# A nanobody on the acidic face of a DUF4259 protein

The surface this nanobody covers is mostly helical and crowded with aspartates and glutamates, with a small hydrophobic patch among them and an acidic strand nearby. It belongs to a DUF4259 domain-containing protein from Sebaldella. All structures and changes in binding described here come from computation, not experiment.

Target sequence: MGAWGVRALDSDEGLDVFDEFTDYCIENDEIKMGDLLEHFKETGFLPEKPEEIDFLYDHTVMVLAELLEEYHKNGKVIINYENDDDEDIEEEITNISFDKENVSFLIEQISDILKPKDEMHETYELWEDSDSFQEWKEHNLVLLKTLKEIKDNL

Starting nanobody: QVQLQESGGGLVQAGGSLRLSCAASGRTSSLKTTGWFRQAPGKEREFVATVYLRSGYTVYADFVKGRFTLSRDNAKNMVYLQMNSLKPEDTAVYYCGASPRAIVLRYEEYVNYWGQGTQVTVSS

Predicted structure:
Amino acid sequence: MGAWGVRALDSDEGLDVFDEFTDYCIENDEIKMGDLLEHFKETGFLPEKPEEIDFLYDHTVMVLAELLEEYHKNGKVIINYENDDDEDIEEEITNISFDKENVSFLIEQISDILKPKDEMHETYELWEDSDSFQEWKEHNLVLLKTLKEIKDNL
Amino acid sequence: QVQLQESGGGLVQAGGSLRLSCAASGRTSSLKTTGWFRQAPGKEREFVATVYLRSGYTVYADFVKGRFTLSRDNAKNMVYLQMNSLKPEDTAVYYCGASPRAIVLRYEEYVNYWGQGTQVTVSS
Repeated sequence: MGAWGVRALDSDEGLDVFDEFTDYCIENDEIKMGDLLEHFKETGFLPEKPEEIDFLYDHTVMVLAELLEEYHKNGKVIINYENDDDEDIEEEITNISFDKENVSFLIEQISDILKPKDEMHETYELWEDSDSFQEWKEHNLVLLKTLKEIKDNL
Repeated sequence: QVQLQESGGGLVQAGGSLRLSCAASGRTSSLKTTGWFRQAPGKEREFVATVYLRSGYTVYADFVKGRFTLSRDNAKNMVYLQMNSLKPEDTAVYYCGASPRAIVLRYEEYVNYWGQGTQVTVSS
């Protein structure tokens, strides 16, 4: 597991997801969570069938939750990329929209990721053997609480 | 600007193995995914496998069924496709493709750079 912290964004897999999120934001004037979820299915970051769930797909869900928490807290998400002239660009994304169904999907997936011995979600078992397991678990429980608050206010 | 060069193709008997290589040159630091497609005579080019260069995560077409293994060596700008238990139906030109996007190269339109292809022929 290529991770340097307990956030999904603190991992190689999470950065792959975030890189594609960044490119999506560059290409679209509005970020509708439903459309973004479909984009991730088309580009290999979310399964088309439930039996295809794996470690990368768990990271996609966790990254999206972490970004939604950042958006909820700060009113924006910060993306960074290099433009065609090799200049480093920092951009604020302030136009993300989502509905109860989008948030419920994330809640359901993260709840399943946190179940011990879930055959479909191996992420729990991989973290259970680490010294950071309790911190990782608490991080994701906080994410769940935040997502539920977001959903209740929609 | 990126150039891709495949190697390692050839003639092999059914049940045999080959290792294909894809060497990338040019602005290779921009690449985030590399993969393989194949094209049998009279057929469309079809997805074989993709590797995310940062994480090493791999995705395979269903027909691979554990027979092929994709790996990368970022220090050498190389991607390798180990093909085992080869069947006559694996006969095709194999193409390396790459993208600056962190996406599975499931479709030709996702590929930004193509190699010239290398012939794999599996005899019965």

Each variant is built from and compared with the current lead, initially the starting nanobody. Mutations are always in the nanobody, whose binding loops are CDR1, CDR2 and CDR3, and numbering runs sequentially along each chain.

## The helix from Asp12 to Glu27

The first variant combines R54I and R101L. In CDR2, Arg54 forms salt bridges with the target's Asp16 and Asp19, rests against Asp12 and Leu15, and hydrogen-bonds to the Leu15 backbone. In CDR3, Arg101 pairs with the target's Glu20, Asp23 and Glu27. The change is expected to hurt badly. No reliable binding pose emerges, probably because hydrophobic side chains cannot balance those negative charges.

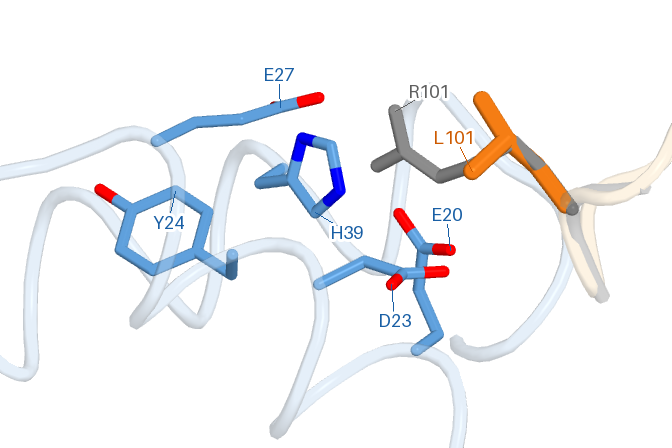
R101L overlaid on the earlier pose near target Glu20, Asp23 and Glu27, with the old side chain gray, the new one orange and target residues blue. Only one of the repeated predictions is pictured each time, with dashes for its possible hydrogen bonds; some don't hold up in repeat predictions, and the text doesn't count them.

R54G removes the same arginine from the target's Asp16 and Asp19, while Y107F alters a CDR3 tyrosine that only grazes target Glu42. Together they are predicted to hurt severely, leaving the nanobody's placement uncertain. The lost salt bridges are the likelier cause, though neither mutation is tested alone.

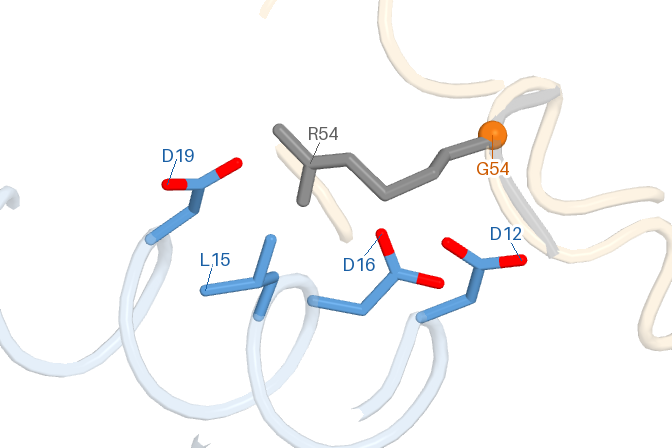
R54G overlaid on the earlier pose, beside target Asp12, Leu15, Asp16 and Asp19.

In CDR1, K32Q replaces a lysine that pairs with the target's Asp19. This mutation alone is expected to hurt greatly, and the complex can no longer be modelled with confidence. Glutamine is polar but neutral, which suggests that the charge matters here.

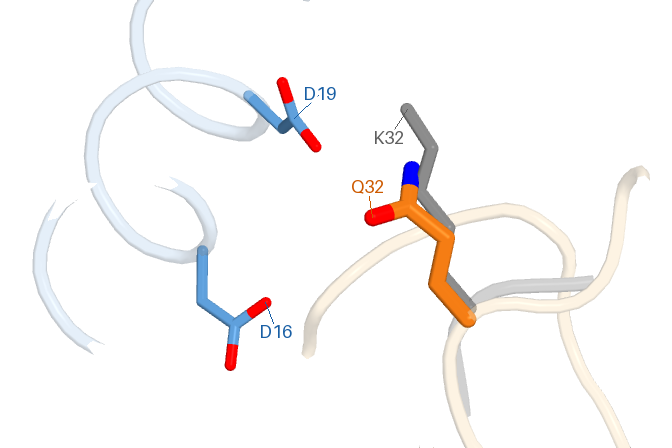
K32Q beside target Asp16 and Asp19.

R101H and A102M change CDR3 neighbors: the arginine bridging to target Glu20, Asp23 and Glu27, and an alanine lying against target Asp16. The prediction is that they hurt badly, with no dependable pose. Histidine is shorter and mostly uncharged, and methionine may crowd the helix, so either could be responsible.

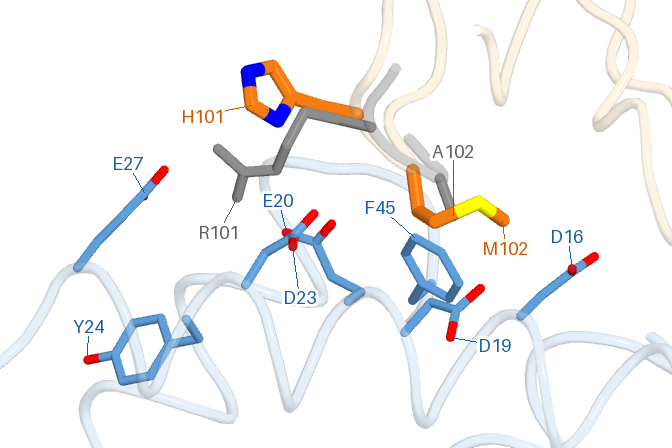
R101H and A102M near target Asp16, Glu20, Asp23 and Glu27.

R54K with A102W again alters the arginine and alanine that meet the target's Asp16. This pairing is expected to hurt heavily, and it yields no convincing complex. Lysine keeps the charge but may miss arginine's hydrogen-bond geometry, or tryptophan may simply not fit.

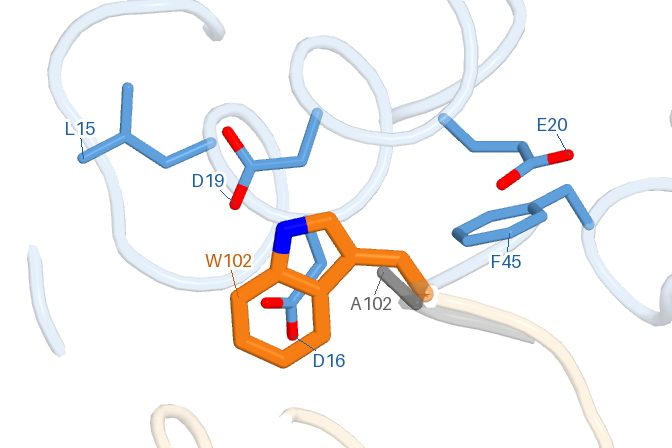
A102W overlaid on the earlier pose, among target Asp16, Asp19, Glu20 and Phe45.

## The acidic strand and the hydrophobic patch

S30R in CDR1 and N112D in CDR3 replace residues with no consistent hold on the target. The variant is expected to help and becomes the current lead, carrying both mutations forward. Arg30 forms salt bridges with the target's Glu82 and Asp86 and hydrogen-bonds to its Asn83 backbone. Asp112 finds no stable partner, so the arginine is the more plausible contributor, though its effect is not isolated.

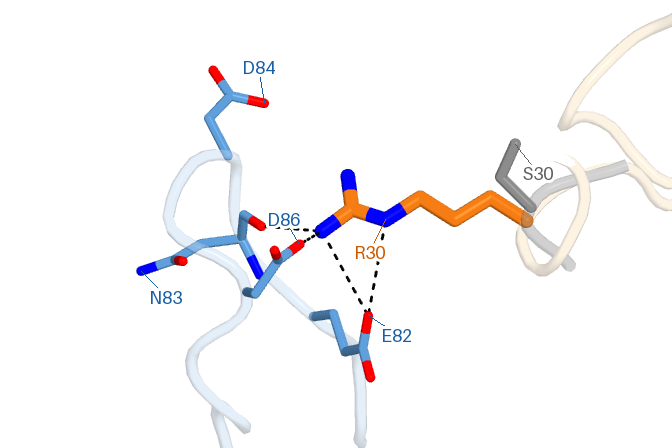
S30R beside target Glu82, Asn83 and Asp86.

Y52W enlarges a CDR2 aromatic that sits against the target's Asp16, Phe45 and Leu56. Predicted to help, it joins the current lead. Trp52 touches the same residues, while the nanobody's Tyr57 stops leaning on target Asp54. The broader ring may cover the hydrophobic patch better, but the contacts alone do not explain the gain.

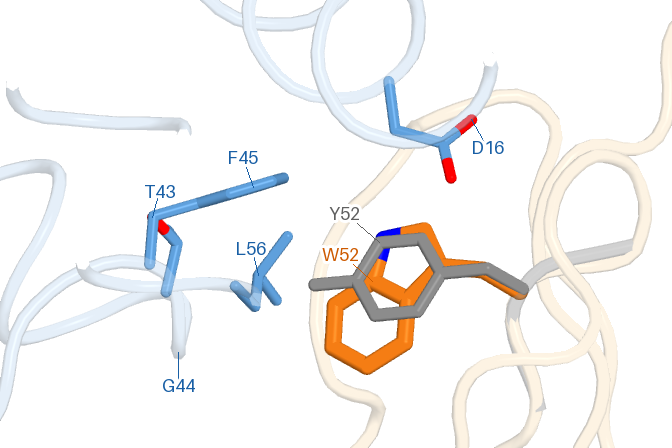
Y52W with target Asp16, Phe45 and Leu56.

## Around Asp16 and along the helix

R54V replaces the arginine paired with target Asp16 and Asp19, and A102N replaces an alanine that now just brushes those residues, Glu20 and Phe45. The combination is expected to hurt sharply. No trustworthy pose remains, consistent with lost salt bridges, crowding at position 102, or both.

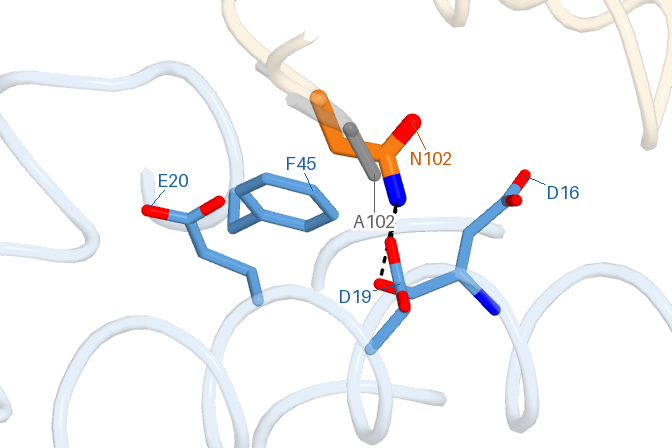
A102N among target Asp16, Asp19, Glu20 and Phe45.

S55G strips the side chain from a CDR2 serine that nestles against the target's Asp12 and Glu13 and hydrogen-bonds to Asp16. It is expected to hurt. Gly55 bonds to Asp16 through its backbone, and the nanobody's Tyr57 settles back against target Asp54, but apparently neither makes up for the serine's close fit.

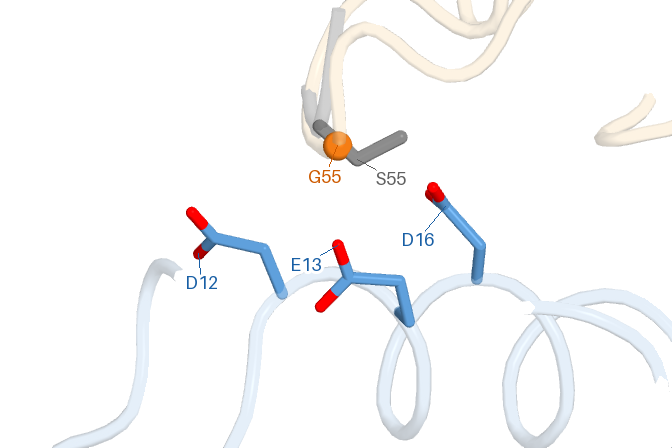
S55G beside target Asp12, Glu13 and Asp16.

Y57T shortens a CDR2 tyrosine that hydrogen-bonds to target Asp54 and touches Leu56, while R101H revisits the arginine facing target Glu20, Asp23 and Glu27. These mutations are predicted to hurt a great deal. Thr57 retains only Leu56, and His101 offers just a hydrogen bond to Asp23. Losing the salt bridges plausibly accounts for much of the damage.

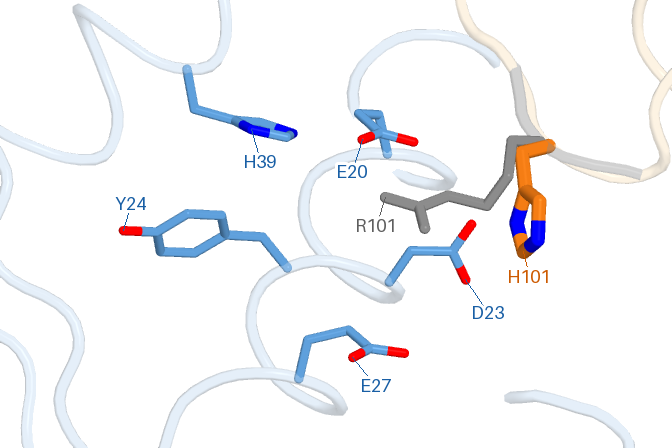
R101H facing target Glu20, Asp23 and Glu27.

R30P replaces the arginine paired with target Glu82 and Asp86, and S55K replaces the serine beside target Asp12, Glu13 and Asp16. The variant is expected to hurt severely, and its docking is unresolved. Proline gives up the charge and may distort CDR1, while lysine may be too long despite its acidic surroundings.

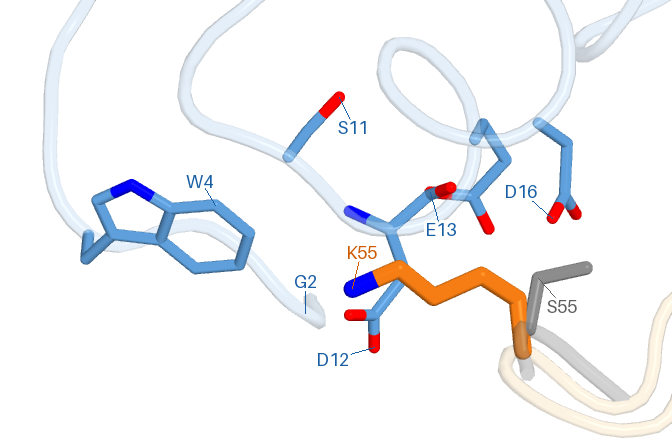
S55K overlaid on the earlier pose, near target Asp12, Glu13 and Asp16.

## Thr43, Leu56 and the neighboring helix

Y57S removes the ring contacting target Asp54 and Leu56. Alongside it, V104A trims a CDR3 valine that lies against target Thr43 and Gly44 and shares a backbone hydrogen bond with Thr43. The pair is expected to help, and both enter the current lead.

Ser57 still touches Leu56, and Ala104 keeps the backbone bond. Elsewhere, the nanobody's Trp52 reaches target Gly44, and its Arg106 hydrogen-bonds to the backbone of target Lys41. Smaller side chains may let the loops settle differently, though neither mutation can be credited alone. There are apparent costs too: framework Asp62 approaches the like-charged target Glu52, Arg30 loses its bond to target Asn83, and Lys32 sits less snugly on target Asp19 while keeping its salt bridge.

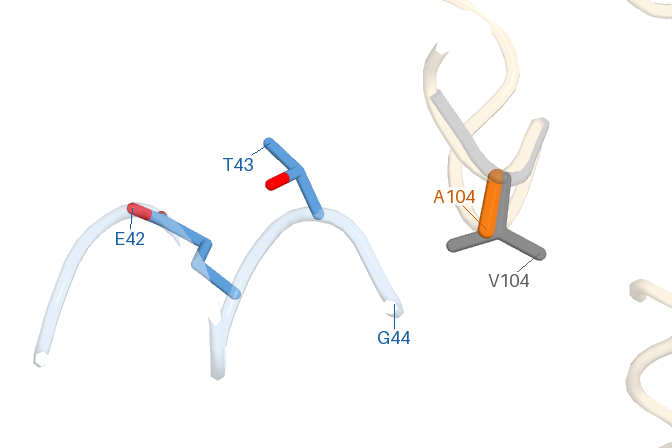
V104A beside target Glu42, Thr43 and Gly44.

K32R and R101V change the lysine paired with target Asp19 and the arginine paired with target Glu20, Asp23 and Glu27. Together they are expected to hurt. Arg32 preserves its salt bridge, whereas Val101 only skims Glu20 and Asp23, pointing to position 101 as the likely cause.

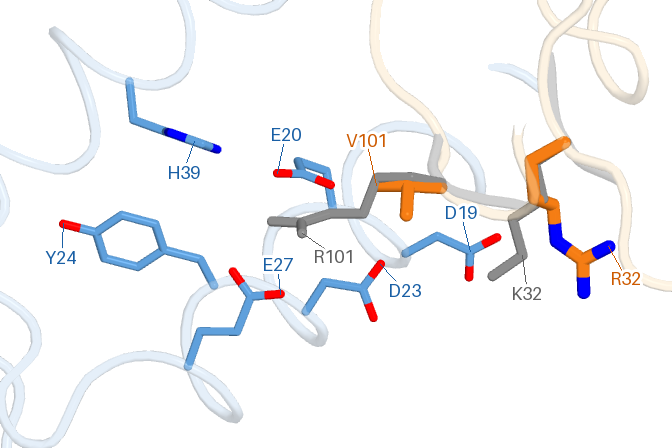
K32R and R101V along target Asp19, Glu20, Asp23 and Glu27.

S57E puts an acid in place of the serine touching target Leu56. Predicted binding is about the same, so the current lead keeps serine. Glu57 lies against target Glu13 and Leu56, but its charge sits near Glu13 and Asp54, and added contact may cancel against repulsion.

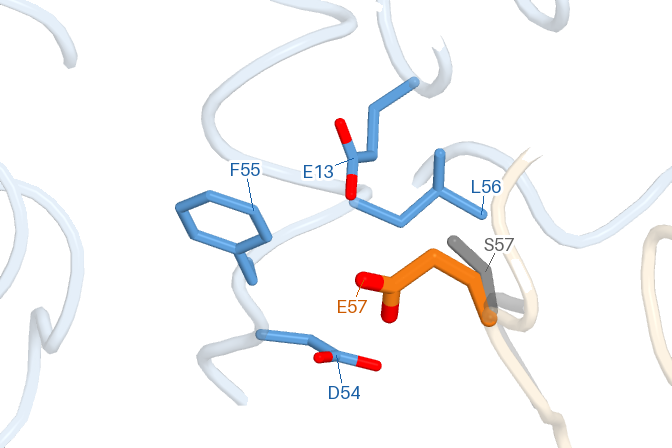
S57E near target Glu13, Asp54 and Leu56.

S55N enlarges the serine that fits against target Asp12 and Glu13 and bonds to Asp16 through both backbone and side chain. It is expected to hurt badly, with no clear pose. Taken with the glycine and lysine variants, this suggests a tight site suited to a small hydroxyl side chain.

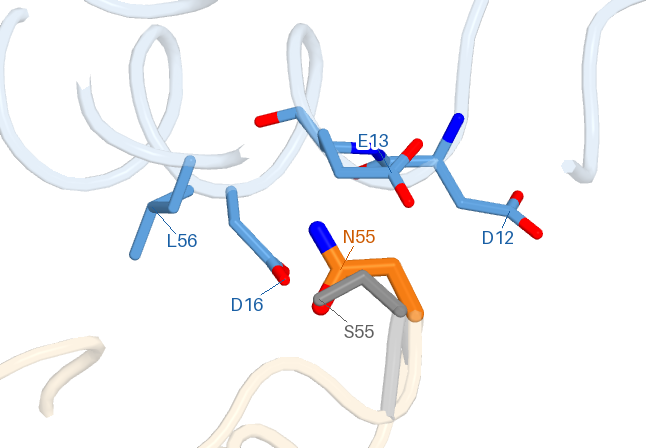
S55N overlaid on the earlier pose, beside target Asp12, Glu13 and Asp16.

## What this surface asks of a binder

The best design carries S30R, Y52W, Y57S, V104A and N112D. It has a confidently modelled interface and is predicted to bind far better than the starting nanobody.

Final sequence: QVQLQESGGGLVQAGGSLRLSCAASGRTSRLKTTGWFRQAPGKEREFVATVWLRSGSTVYADFVKGRFTLSRDNAKNMVYLQMNSLKPEDTAVYYCGASPRAIALRYEEYVDYWGQGTQVTVSS

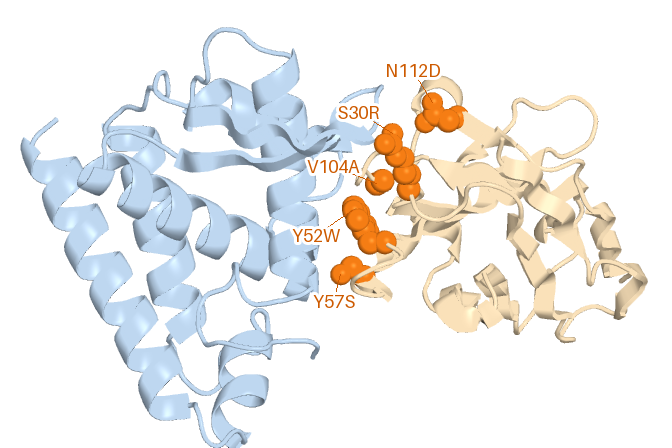
The final complex, with the target pale blue, the nanobody pale orange and side chains that differ from the start as orange spheres.

The predictions favor long, positively charged side chains facing the target's acids: Lys32, Arg54 and Arg101 along the helix, and Arg30 at the strand, where the unchanged Arg27 also pairs with target Asp86. They favor tryptophan at 52 over the target's Phe45 and Leu56, and serine at 55 against its Asp16. Small residues at 57 and 104 do well together, keeping the contact with target Leu56 and the backbone bond to Thr43.

They argue against neutralizing the charges along the helix, and against either shrinking or enlarging Ser55. Bulk at 102 also looks risky, although it is only ever tried alongside the replacement of an arginine.